# Tuning an antibody against a bacterial FtsJ-domain protein

An aspartate sits on one of this target's helices, with polar groups from the antibody's heavy chain gathered around it. The target is a bacterial ribosomal RNA methyltransferase FtsJ domain-containing protein, possibly just one domain of it, and the binder is an antibody Fv.

Target sequence: MGNSGLFVQLPQAMDIDRHFVSRAGYKLQHALDTFGIGVTGKICADLGSSTGGFTDCLLQNGAARIYSIDTAYGQLDWHLRNDPRVVILERTNALHAVLPEKVSFVSCDVGWTTQRLILPAALSLLSVPGDVVSLLKPHYEIKKSPVSVVFAHTVLDQVIKQLADKGIRVKQAIPSPLAGQKGGNPEFLLWIPKS

Starting antibody: VH: QVQLKESGPGLVAPSQSLSITCTVSGFSFTSYRLNWVRQPPEKGLEWLGMITSLGYTTYNSALKSRLSITKDNSKSQVFLKMNSLQTDDTARYYCAMFVADIRTEYWGQGTLVTVSA VL: NIMMTQSPSSLAVSAGEKVTMSCKSSQSLRLSFVESNYLAWYQQKPGQSPKLLIYWTDDRASGVPDRFTGSGSGTDFTLTINSVQTEDLAVYYCHQFLTTQTFGGGTKLEIK

Predicted complex (target, then binder):
């Protein structure tokens, strides 16, 4: 591993003492902690909410309102569905979502969707200042699985460069604390501020 | 107002273990990182390790075999344990917490630990 | 560990003067093509705990005066104090957090 100095130190196996409706919640919490992004009192959007791991993480971190967006119907955990801070937008394509207000934080975990497609949509939802945290899955970017750690880093480099060519500046990127559940694929969390 | 206070043994004999407690007050459990840092007398800062709000830990690689960082959320406490102390482990030991919502890092006053026979 | 080298080790200036101090890392603190670098600056006044000044290379922490600016990329970083005040007497440390974390040896700033 000739580039081990290029990764943020990966989390070790750990005693996780906070509970989310899905593993995705732990990934977003790690990003909030590491990037130093607070969401207390903010209006947020969760693109690709699924069972609601990211939505749950935002709620537990004090978000005031969360637009939970998914193409599927009925996937959002019932506890989240009944929270008055959660606005449910099911059967909604994240790439074309229209909200009644701008948000100051967007999280992205949209299935089989590249960063080049989801980030412009996420940025269009943001007020200024605002932040996007997006989960990059290398195997979605190249449509091949499994992906080795070394090759995942190569994909990360290519994606960040392609985004920069389109004027989307990734401020920071970190490895996800958890690999992809179904294939063990490496994943990364990207931070894109809008200022 | 967030405050951190370290409490430790003061004087420790060589080969013994060190335990230091960082007590955090005035803080809610949202997003944070807590670092342990030491400073030998008249020398610079040395990072020891970190624990996050998830309980994820990382350690200084040179010291990792001797270090353990744990926490107890119910008591708002974070613990540093270091084994096999030697005289060159004499230092002021600090805990420091970065709190994302206010983009500020809080430091305790530090606790002096002297390793002497 | 990534080694951090600070220069000068000490300097003395008059109040109102501009001060620049250097921090060099043994390897790049820029991951991939990201915009910022894994570098922070700390201030430690005599008898006090360290205080975070700047993180992510150039982001000032809350309450830090705008006379403190950070810059640099890759392996070369700079802390600048545009008009030094008497309360700026301190040792200044750079700090990398790309891998495990390391501090530089410090630059001691004195007021003539």
């Amino acid at each position: 591993m000739g580039n081990s100095g290029l990764f943020v130190q990966l989390p070790q196996a750990m005693d996780i003492d906070r509970h989310f409706v899905s593993r995705a919640g732990y990934k977003l919490q790690h990003a909030l902690d590491t990037f130093g992004i607070g969401v207390t009192g903010k209006i947020c959007a969760d693109l690709g909410s699924s069972t609601g791991g990211f939505t749950d993480c935002l709620l537990q971190n004090g978000a005031a309102r969360i637009y939970s967006i998914d193409t599927a119907y009925g996937q959002l955990d019932w506890h989240l569905r009944n929270d008055p801070r959660v606005v449910i937008l099911e059967r909604t394509n994240a790439l074309h979502a229209v909200l009644p207000e701008k948000v100051s934080f967007v999280s992205c975990d949209v299935g089989w969707t590249t960063q080049r497609l989801i980030l412009p949509a996420a940025l269009s939802l943001l007020s200024v200042p605002g932040d996007v945290v997006s989960l990059l899955k290398p195997h979605y970017e190249i449509k091949k699985s499994p992906v080795s750690v070394v090759f995942a880093h190569t994909v990360l480099d290519q994606v960040i460069k392609q985004l920069a060519d389109k004027g989307i500046r990734v401020k920071q990127a970190i490895p996800s604390p958890l690999a992809g559940q179904k294939g063990g694929n490496p994943e990364f969390l990207l931070w894109i501020p809008k200022s | 107002q967030v405050q951190l206070k370290e409490s430790g043994p003061g004087l420790v004999a060589p080969s013994q273990s060190l335990s230091i407690t960082c007590t955090v007050s005035g803080f809610s459990f949202t997003s944070y990182r807590l670092n342990w840092v030491r400073q030998p007398p008249e020398k610079g800062l040395e990072w020891l390790g970190m624990i996050t709000s998830l309980g994820y830990t990382t350690y200084n690689s040179a010291l990792k075999s001797r270090l353990s960082i744990t926490k107890d959320n119910s008591k708002s406490q974070v613990f540093l344990k270091m084994n096999s102390l030697q005289t060159d482990d004499t230092a002021r030991y600090y805990c420091a917490m970065f709190v994302a919502d206010i983009r500020t890092e809080y430091w305790g006053q530090g606790t002096l630990v002297t390793v002497s026979a | 560990n990534i080694m951090m080298t600070q220069s000068p080790s000490s300097l003395a200036v008059s109040a109102g003067e501009k001060v620049t101090m250097s921090c060099k890392s043994s390897q790049s603190l820029r991951l991939s093509f990201v915009e910022s670098n894994y570098l922070a600056w700390y201030q430690q006044k005599p008898g006090q705990s360290p205080k975070l000044l700047i993180y992510w290379t150039d982001d000032r922490a809350s309450g830090v005066p705008d006379r403190f600016t950070g810059s640099g990329s890759g392996t070369d970083f700079t802390l600048t104090i545009n008009s030094v005040q008497t309360e700026d007497l301190a040792v200044y440390y750079c700090h990398q957090f790309l891998t495990t974390q390391t501090f530089g040896g410090g630059t001691k700033l004195e007021i003539k």

All structures here, and all verdicts on whether a mutation strengthens, weakens or maintains binding, come from computation rather than measurement. HC and LC mark the antibody's heavy and light chains, each numbered sequentially, and residues without either label belong to the target. That aspartate is Asp33. Each trial makes one mutation in the reference, meaning the best design so far.

## Trial 1: HC Leu54→Ile

HC Leu54, in CDR-H2, rests against Ile16 and the helix residues Tyr26, Gln29 and His30. Isoleucine is the same size but branches closer to the backbone.

The calculation favors the swap, and it becomes the reference. HC Ile54 keeps the helix contacts and trades Ile16 for Pro177. Next door, HC Thr52 now touches Asp33 and the backbone of HC Ser53 hydrogen-bonds to it. The benefit may come from how the loop settles as much as from the side chain itself.

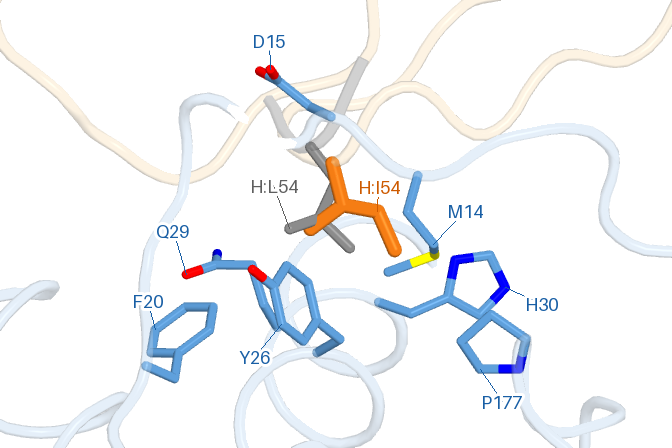
HC Leu54→Ile near Tyr26, Gln29, His30 and Pro177, with the old side chain gray, the new one orange and target residues blue. Only one of the repeated predictions is pictured each time, with dashes for its possible hydrogen bonds; the description keeps to bonds found in a majority of the models.

## Trial 2: LC Leu31→Tyr

In the reference, LC Leu31 of CDR-L1 touches Asn3, near the target's N-terminus. Tyrosine offers a larger, aromatic surface with a polar tip.

This mutation is expected to help and is carried forward. LC Tyr31 hydrogen-bonds to His153 and lies against His153, Leu156, Ala173, Ile174 and Pro175, while LC Ser32 gains contact with Leu156. The ring probably suits this largely nonpolar patch because it can span the helix and the neighboring strand.

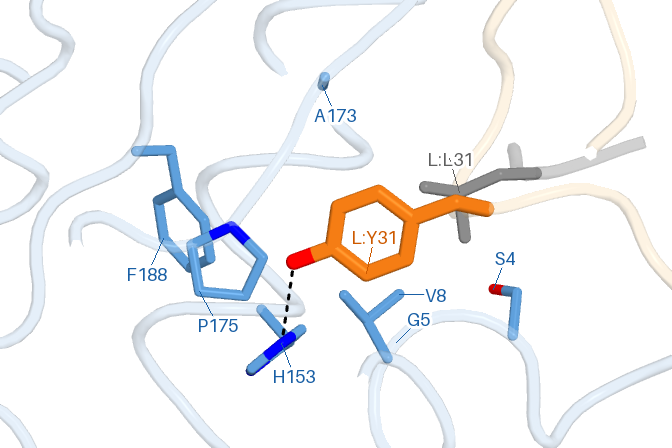
LC Leu31→Tyr with His153, Ala173, Pro175 and Phe188.

## Trial 3: LC Phe33→Asn

LC Phe33 leans on Asp157 and Lys161, farther along that helix. Asparagine replaces its ring with a small amide.

Predicted binding is essentially unchanged, so the phenylalanine stays. LC Asn33 hydrogen-bonds to the backbone of Asp157 and touches Ile160. This partly charged surface seems to accept a polar contact about as readily as an aromatic one.

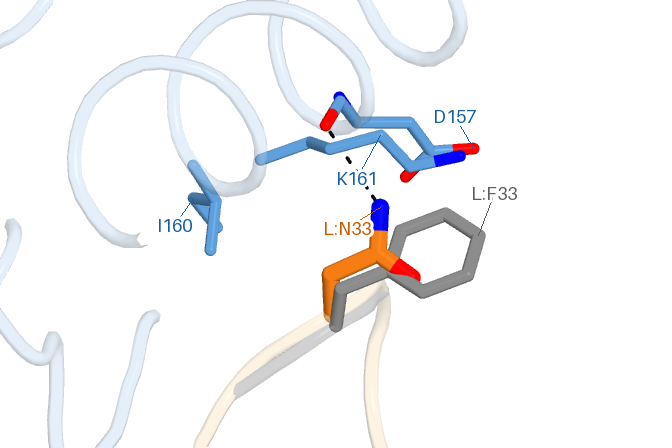
LC Phe33→Asn beside Asp157, Ile160 and Lys161.

## Trial 4: LC Tyr31→Asn

LC Tyr31 bonds to His153 and covers the patch formed by Leu156 and Ala173 through Pro175. Asparagine can also hydrogen-bond, but it is much shorter.

The change is computed to be strongly unfavorable and is dropped. The model no longer places the antibody reliably, so there are no new contacts to interpret. A small amide presumably cannot replace the nonpolar surface that tyrosine, or even leucine, provides.

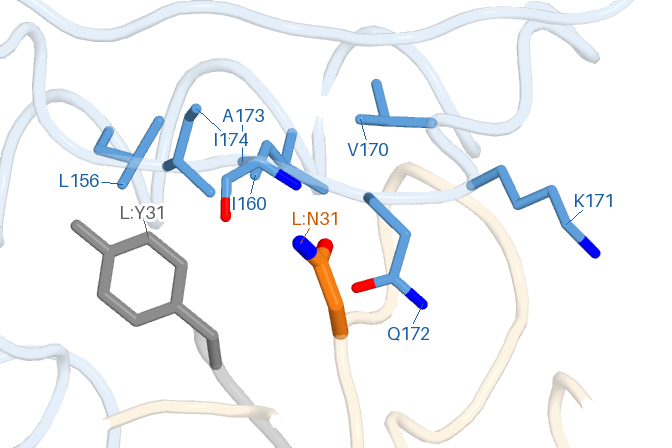
LC Tyr31→Asn laid onto the reference's pose, with Leu156, Ile160 and Val170 through Ile174.

## Trial 5: LC Ser32→Phe

LC Ser32 touches Leu156 and hydrogen-bonds to Asp157. Phenylalanine exchanges its hydroxyl for a bulky ring.

The calculation disfavors this, and the serine remains. LC Phe32 contacts both residues but cannot make the hydrogen bond. A carboxylate is likely better served by a small donor than by a hydrophobic neighbor.

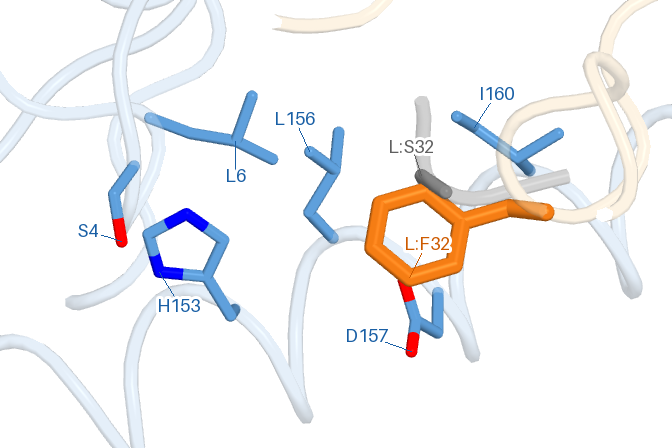
LC Ser32→Phe near His153, Leu156, Asp157 and Ile160.

## Trial 6: HC Asp101→Tyr

HC Asp101, in CDR-H3, hydrogen-bonds to Thr40 and the backbone of Val39 in a target loop. Tyrosine removes the charge and adds considerable bulk.

The mutation is expected to hurt badly, so the reference stands. No dependable model of the complex emerges. A compact carboxylate is well suited to accepting bonds from backbone amides and a threonine hydroxyl, and a long aromatic side chain probably cannot reproduce that geometry.

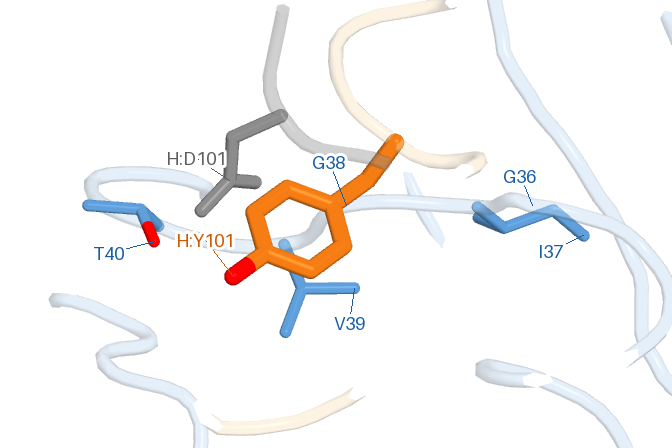
HC Asp101→Tyr laid onto the reference's pose, beside the loop from Gly36 to Thr40.

## Trial 7: HC Ser53→Gly

HC Ser53 hydrogen-bonds to Gln29 and Asp33, engaging the latter through its backbone as well. Glycine removes the side chain and makes the loop more flexible.

Here the calculation is strongly unfavorable, and the serine is kept. HC Gly53 only grazes Asp33, and the antibody shifts on the target. The backbone bond from HC Thr30 to Gln29 disappears, as does the contact between HC Tyr56 and Leu10. The small hydroxyl appears to help position this whole part of the heavy chain.

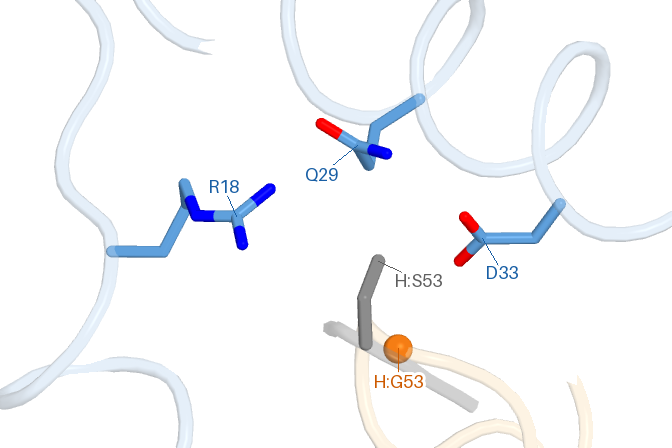
HC Ser53→Gly with Arg18, Gln29 and Asp33.

## Trial 8: HC Tyr32→Arg

HC Tyr32, in CDR-H1, makes only slight contact with Asp33. Arginine puts a positive charge in the neighborhood of that acid.

It is heavily disfavored by the calculation and goes no further. HC Arg32 finds no lasting partner on the target, and the binding pose moves. HC Ser31 loses its bonds to Leu32 and Asp33, and HC Thr30 loses its bond to Gln29. The tyrosine may support the loop's shape, which would explain why it matters despite touching so little.

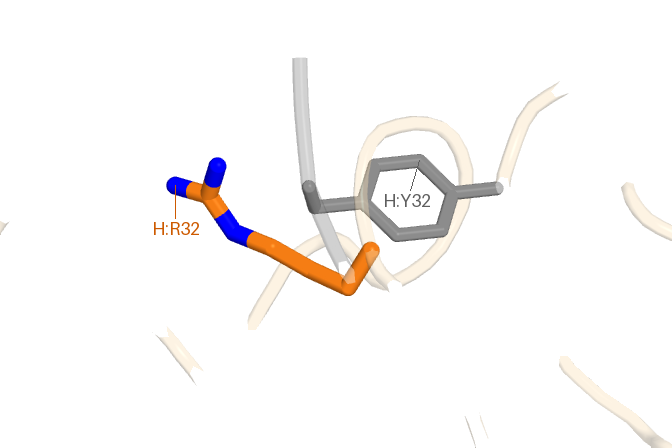
HC Tyr32→Arg, with no target residue close enough to be drawn.

## Trial 9: HC Ser31→Trp

HC Ser31 hydrogen-bonds to Asp33 and the backbone of Leu32. Tryptophan puts the largest side chain in its place.

The result is computed to be very unfavorable, and the reference is retained. HC Trp31 reaches Arg18, Gln29, Gln60 and Asn61, and HC Arg33 gains a salt bridge to Asp33. But the serine's bonds are gone, along with those from HC Thr30 to Gln29 and from HC Arg33 to Thr34. Broad new contact apparently cannot repay the disruption of this polar network.

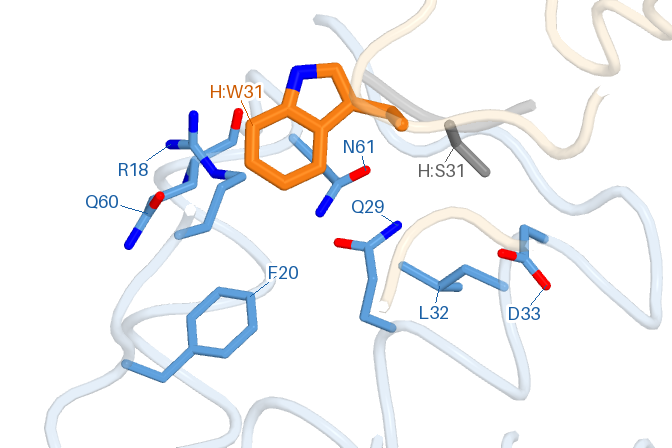
HC Ser31→Trp among Arg18, Gln29, Leu32, Asp33, Gln60 and Asn61.

## Trial 10: LC Arg30→Gly

LC Arg30, in CDR-L1, has no persistent contact with the target. Glycine strips away its side chain.

This is expected to hurt, so the arginine stays. LC Gly30 has no stable contact either, but the adjacent LC Tyr31 loses its hydrogen bond to His153 and its contact with Pro175. A looser backbone may hold that ring less precisely.

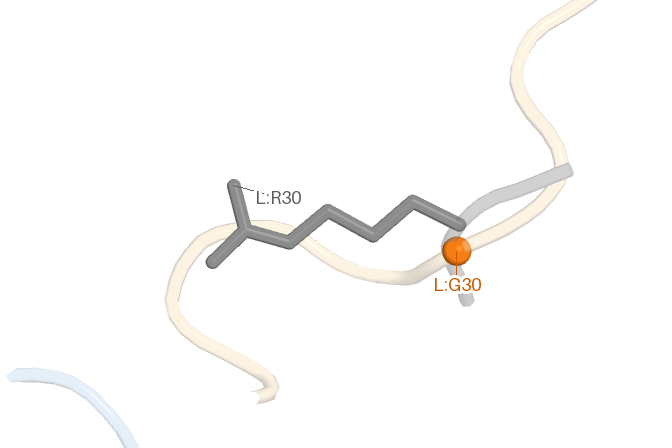
LC Arg30→Gly, with no target residue near enough to show.

## Trial 11: LC Tyr38→Phe

LC Tyr38 hydrogen-bonds to the backbone of Ala173 on the target's strand. Phenylalanine keeps the ring and omits the hydroxyl.

The calculation finds little to choose between them, and tyrosine remains. LC Phe38 sits against Leu6, Gln172 and Ile174, while HC Asp101 gains a bond to the backbone of Thr40. The new contacts may offset the missing hydrogen bond.

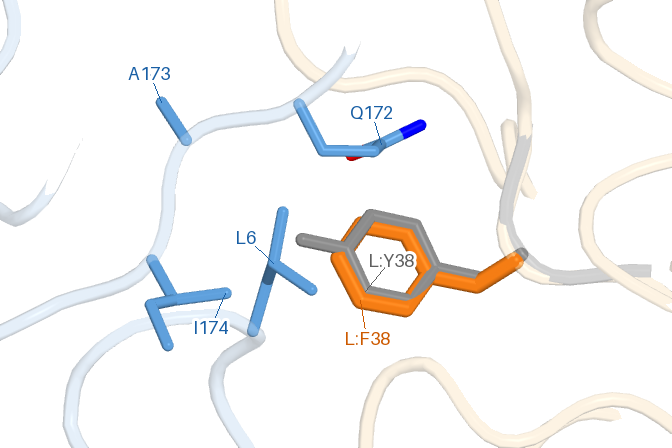
LC Tyr38→Phe with Leu6, Gln172, Ala173 and Ile174.

## Trial 12: HC Arg33→Tyr

HC Arg33 hydrogen-bonds to the backbone of Asp33 and Thr34. Tyrosine is similarly large but uncharged.

The swap is computed to be roughly neutral and is not adopted. HC Tyr33 merely brushes those residues. The contacts do not explain why losing the bonds costs so little.

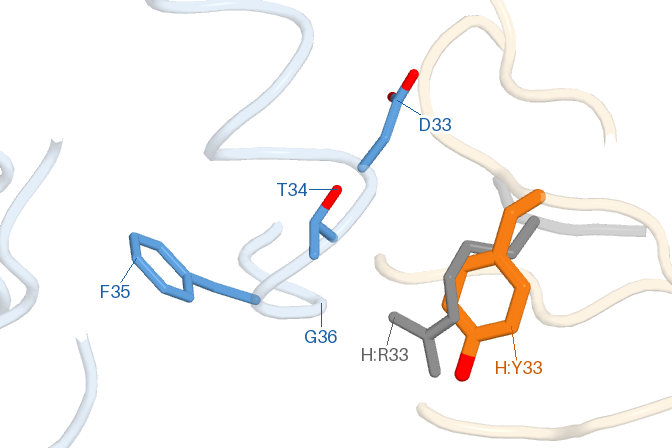
HC Arg33→Tyr beside Asp33, Thr34, Phe35 and Gly36.

## Trial 13: LC Val34→Ala

LC Val34 lies against Gln172 and Ala173, close to where CDR-L1 bonds with the strand's backbone. Alanine trims off its branches.

The smaller residue is favored by the calculation, and this design becomes the reference. LC Ala34 keeps only the Gln172 contact, and HC Asp101 adds a bond to the backbone of Thr40. That bond also appears in the neutral trial 11, so it is unlikely to be the whole explanation. Less bulk may let the loop sit more comfortably against the strand.

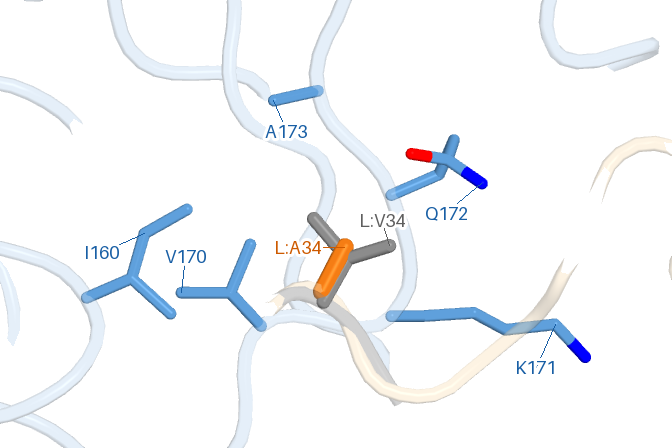
LC Val34→Ala near Ile160 and Val170 through Ala173.

## Trial 14: HC Ile54→Leu

In the current reference, HC Ile54 touches Tyr26 and Gln29. This mutation restores the starting leucine, now alongside the light-chain changes.

It is expected neither to help nor to hurt, so isoleucine stays. HC Leu54 contacts Met14, Tyr26, Gln29 and His30 and makes a backbone-to-backbone bond with Asp15, while HC Tyr56 loses Val8 and Leu10. Isoleucine's advantage in trial 1 therefore seems to depend on the rest of the design.

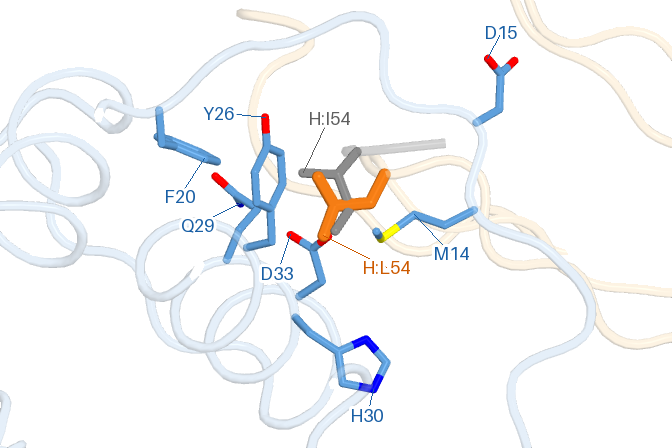
HC Ile54→Leu with Met14, Asp15, Tyr26, Gln29 and His30.

## Trial 15: LC Tyr31→Phe

LC Tyr31 still bonds to His153 and covers the patch from Leu156 to Pro175. Phenylalanine differs only in lacking the hydroxyl.

The mutation is computed to be unfavorable, and the tyrosine is kept. LC Phe31 retains the patch, adds Leu6, Phe7 and Phe188, and bonds to His153 through its backbone, while LC Phe33 loses Lys161. Even with that wider contact, the ring alone falls short, which suggests the hydroxyl contributes through bonding or by orienting the ring.

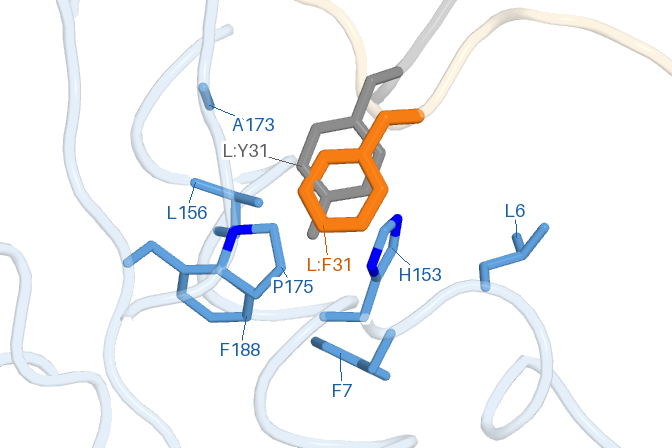
LC Tyr31→Phe among Leu6, Phe7, His153, Leu156, Ala173, Pro175 and Phe188.

## The resulting antibody

The best design is the one from trial 13, carrying HC Leu54→Ile / LC Leu31→Tyr / LC Val34→Ala. The calculation strongly favors it over the starting antibody and models its interface with confidence.

Final antibody: VH: QVQLKESGPGLVAPSQSLSITCTVSGFSFTSYRLNWVRQPPEKGLEWLGMITSIGYTTYNSALKSRLSITKDNSKSQVFLKMNSLQTDDTARYYCAMFVADIRTEYWGQGTLVTVSA VL: NIMMTQSPSSLAVSAGEKVTMSCKSSQSLRYSFAESNYLAWYQQKPGQSPKLLIYWTDDRASGVPDRFTGSGSGTDFTLTINSVQTEDLAVYYCHQFLTTQTFGGGTKLEIK

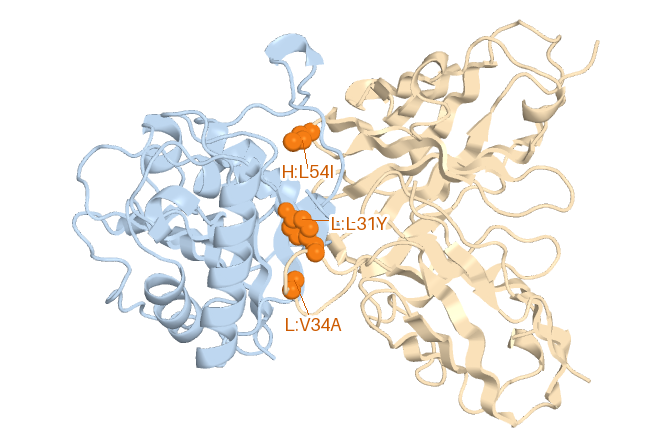
The final complex, with the target pale blue, the antibody pale orange and side chains that differ from the start as orange spheres.

## What this target wants

Around Asp33, the predictions favor small hydrogen-bonding side chains at HC Ser31 and HC Ser53, with HC Tyr32 as a likely support. Either isoleucine or leucine suits HC position 54, against Tyr26 and Gln29. The loop at Val39 and Thr40 is predicted to prefer the compact acceptor HC Asp101.

On the light chain, they favor an aromatic ring with a hydroxyl at LC Tyr31, between His153 and the strand, a small donor at LC Ser32 for Asp157, and little bulk at LC Ala34. LC Glu35 and LC Ser36 pair with the strand's backbone, LC Trp56 covers Phe35 and Trp191, and LC Asp59 forms a salt bridge with Lys171, though no trial tests these. LC Phe33, LC Tyr38 and HC Arg33 each tolerate the one substitute tried.

The predictions argue against replacing short hydrogen-bonding side chains with large rings, putting glycine at HC position 53 or LC position 30, and treating a residue as expendable because it hardly touches the target.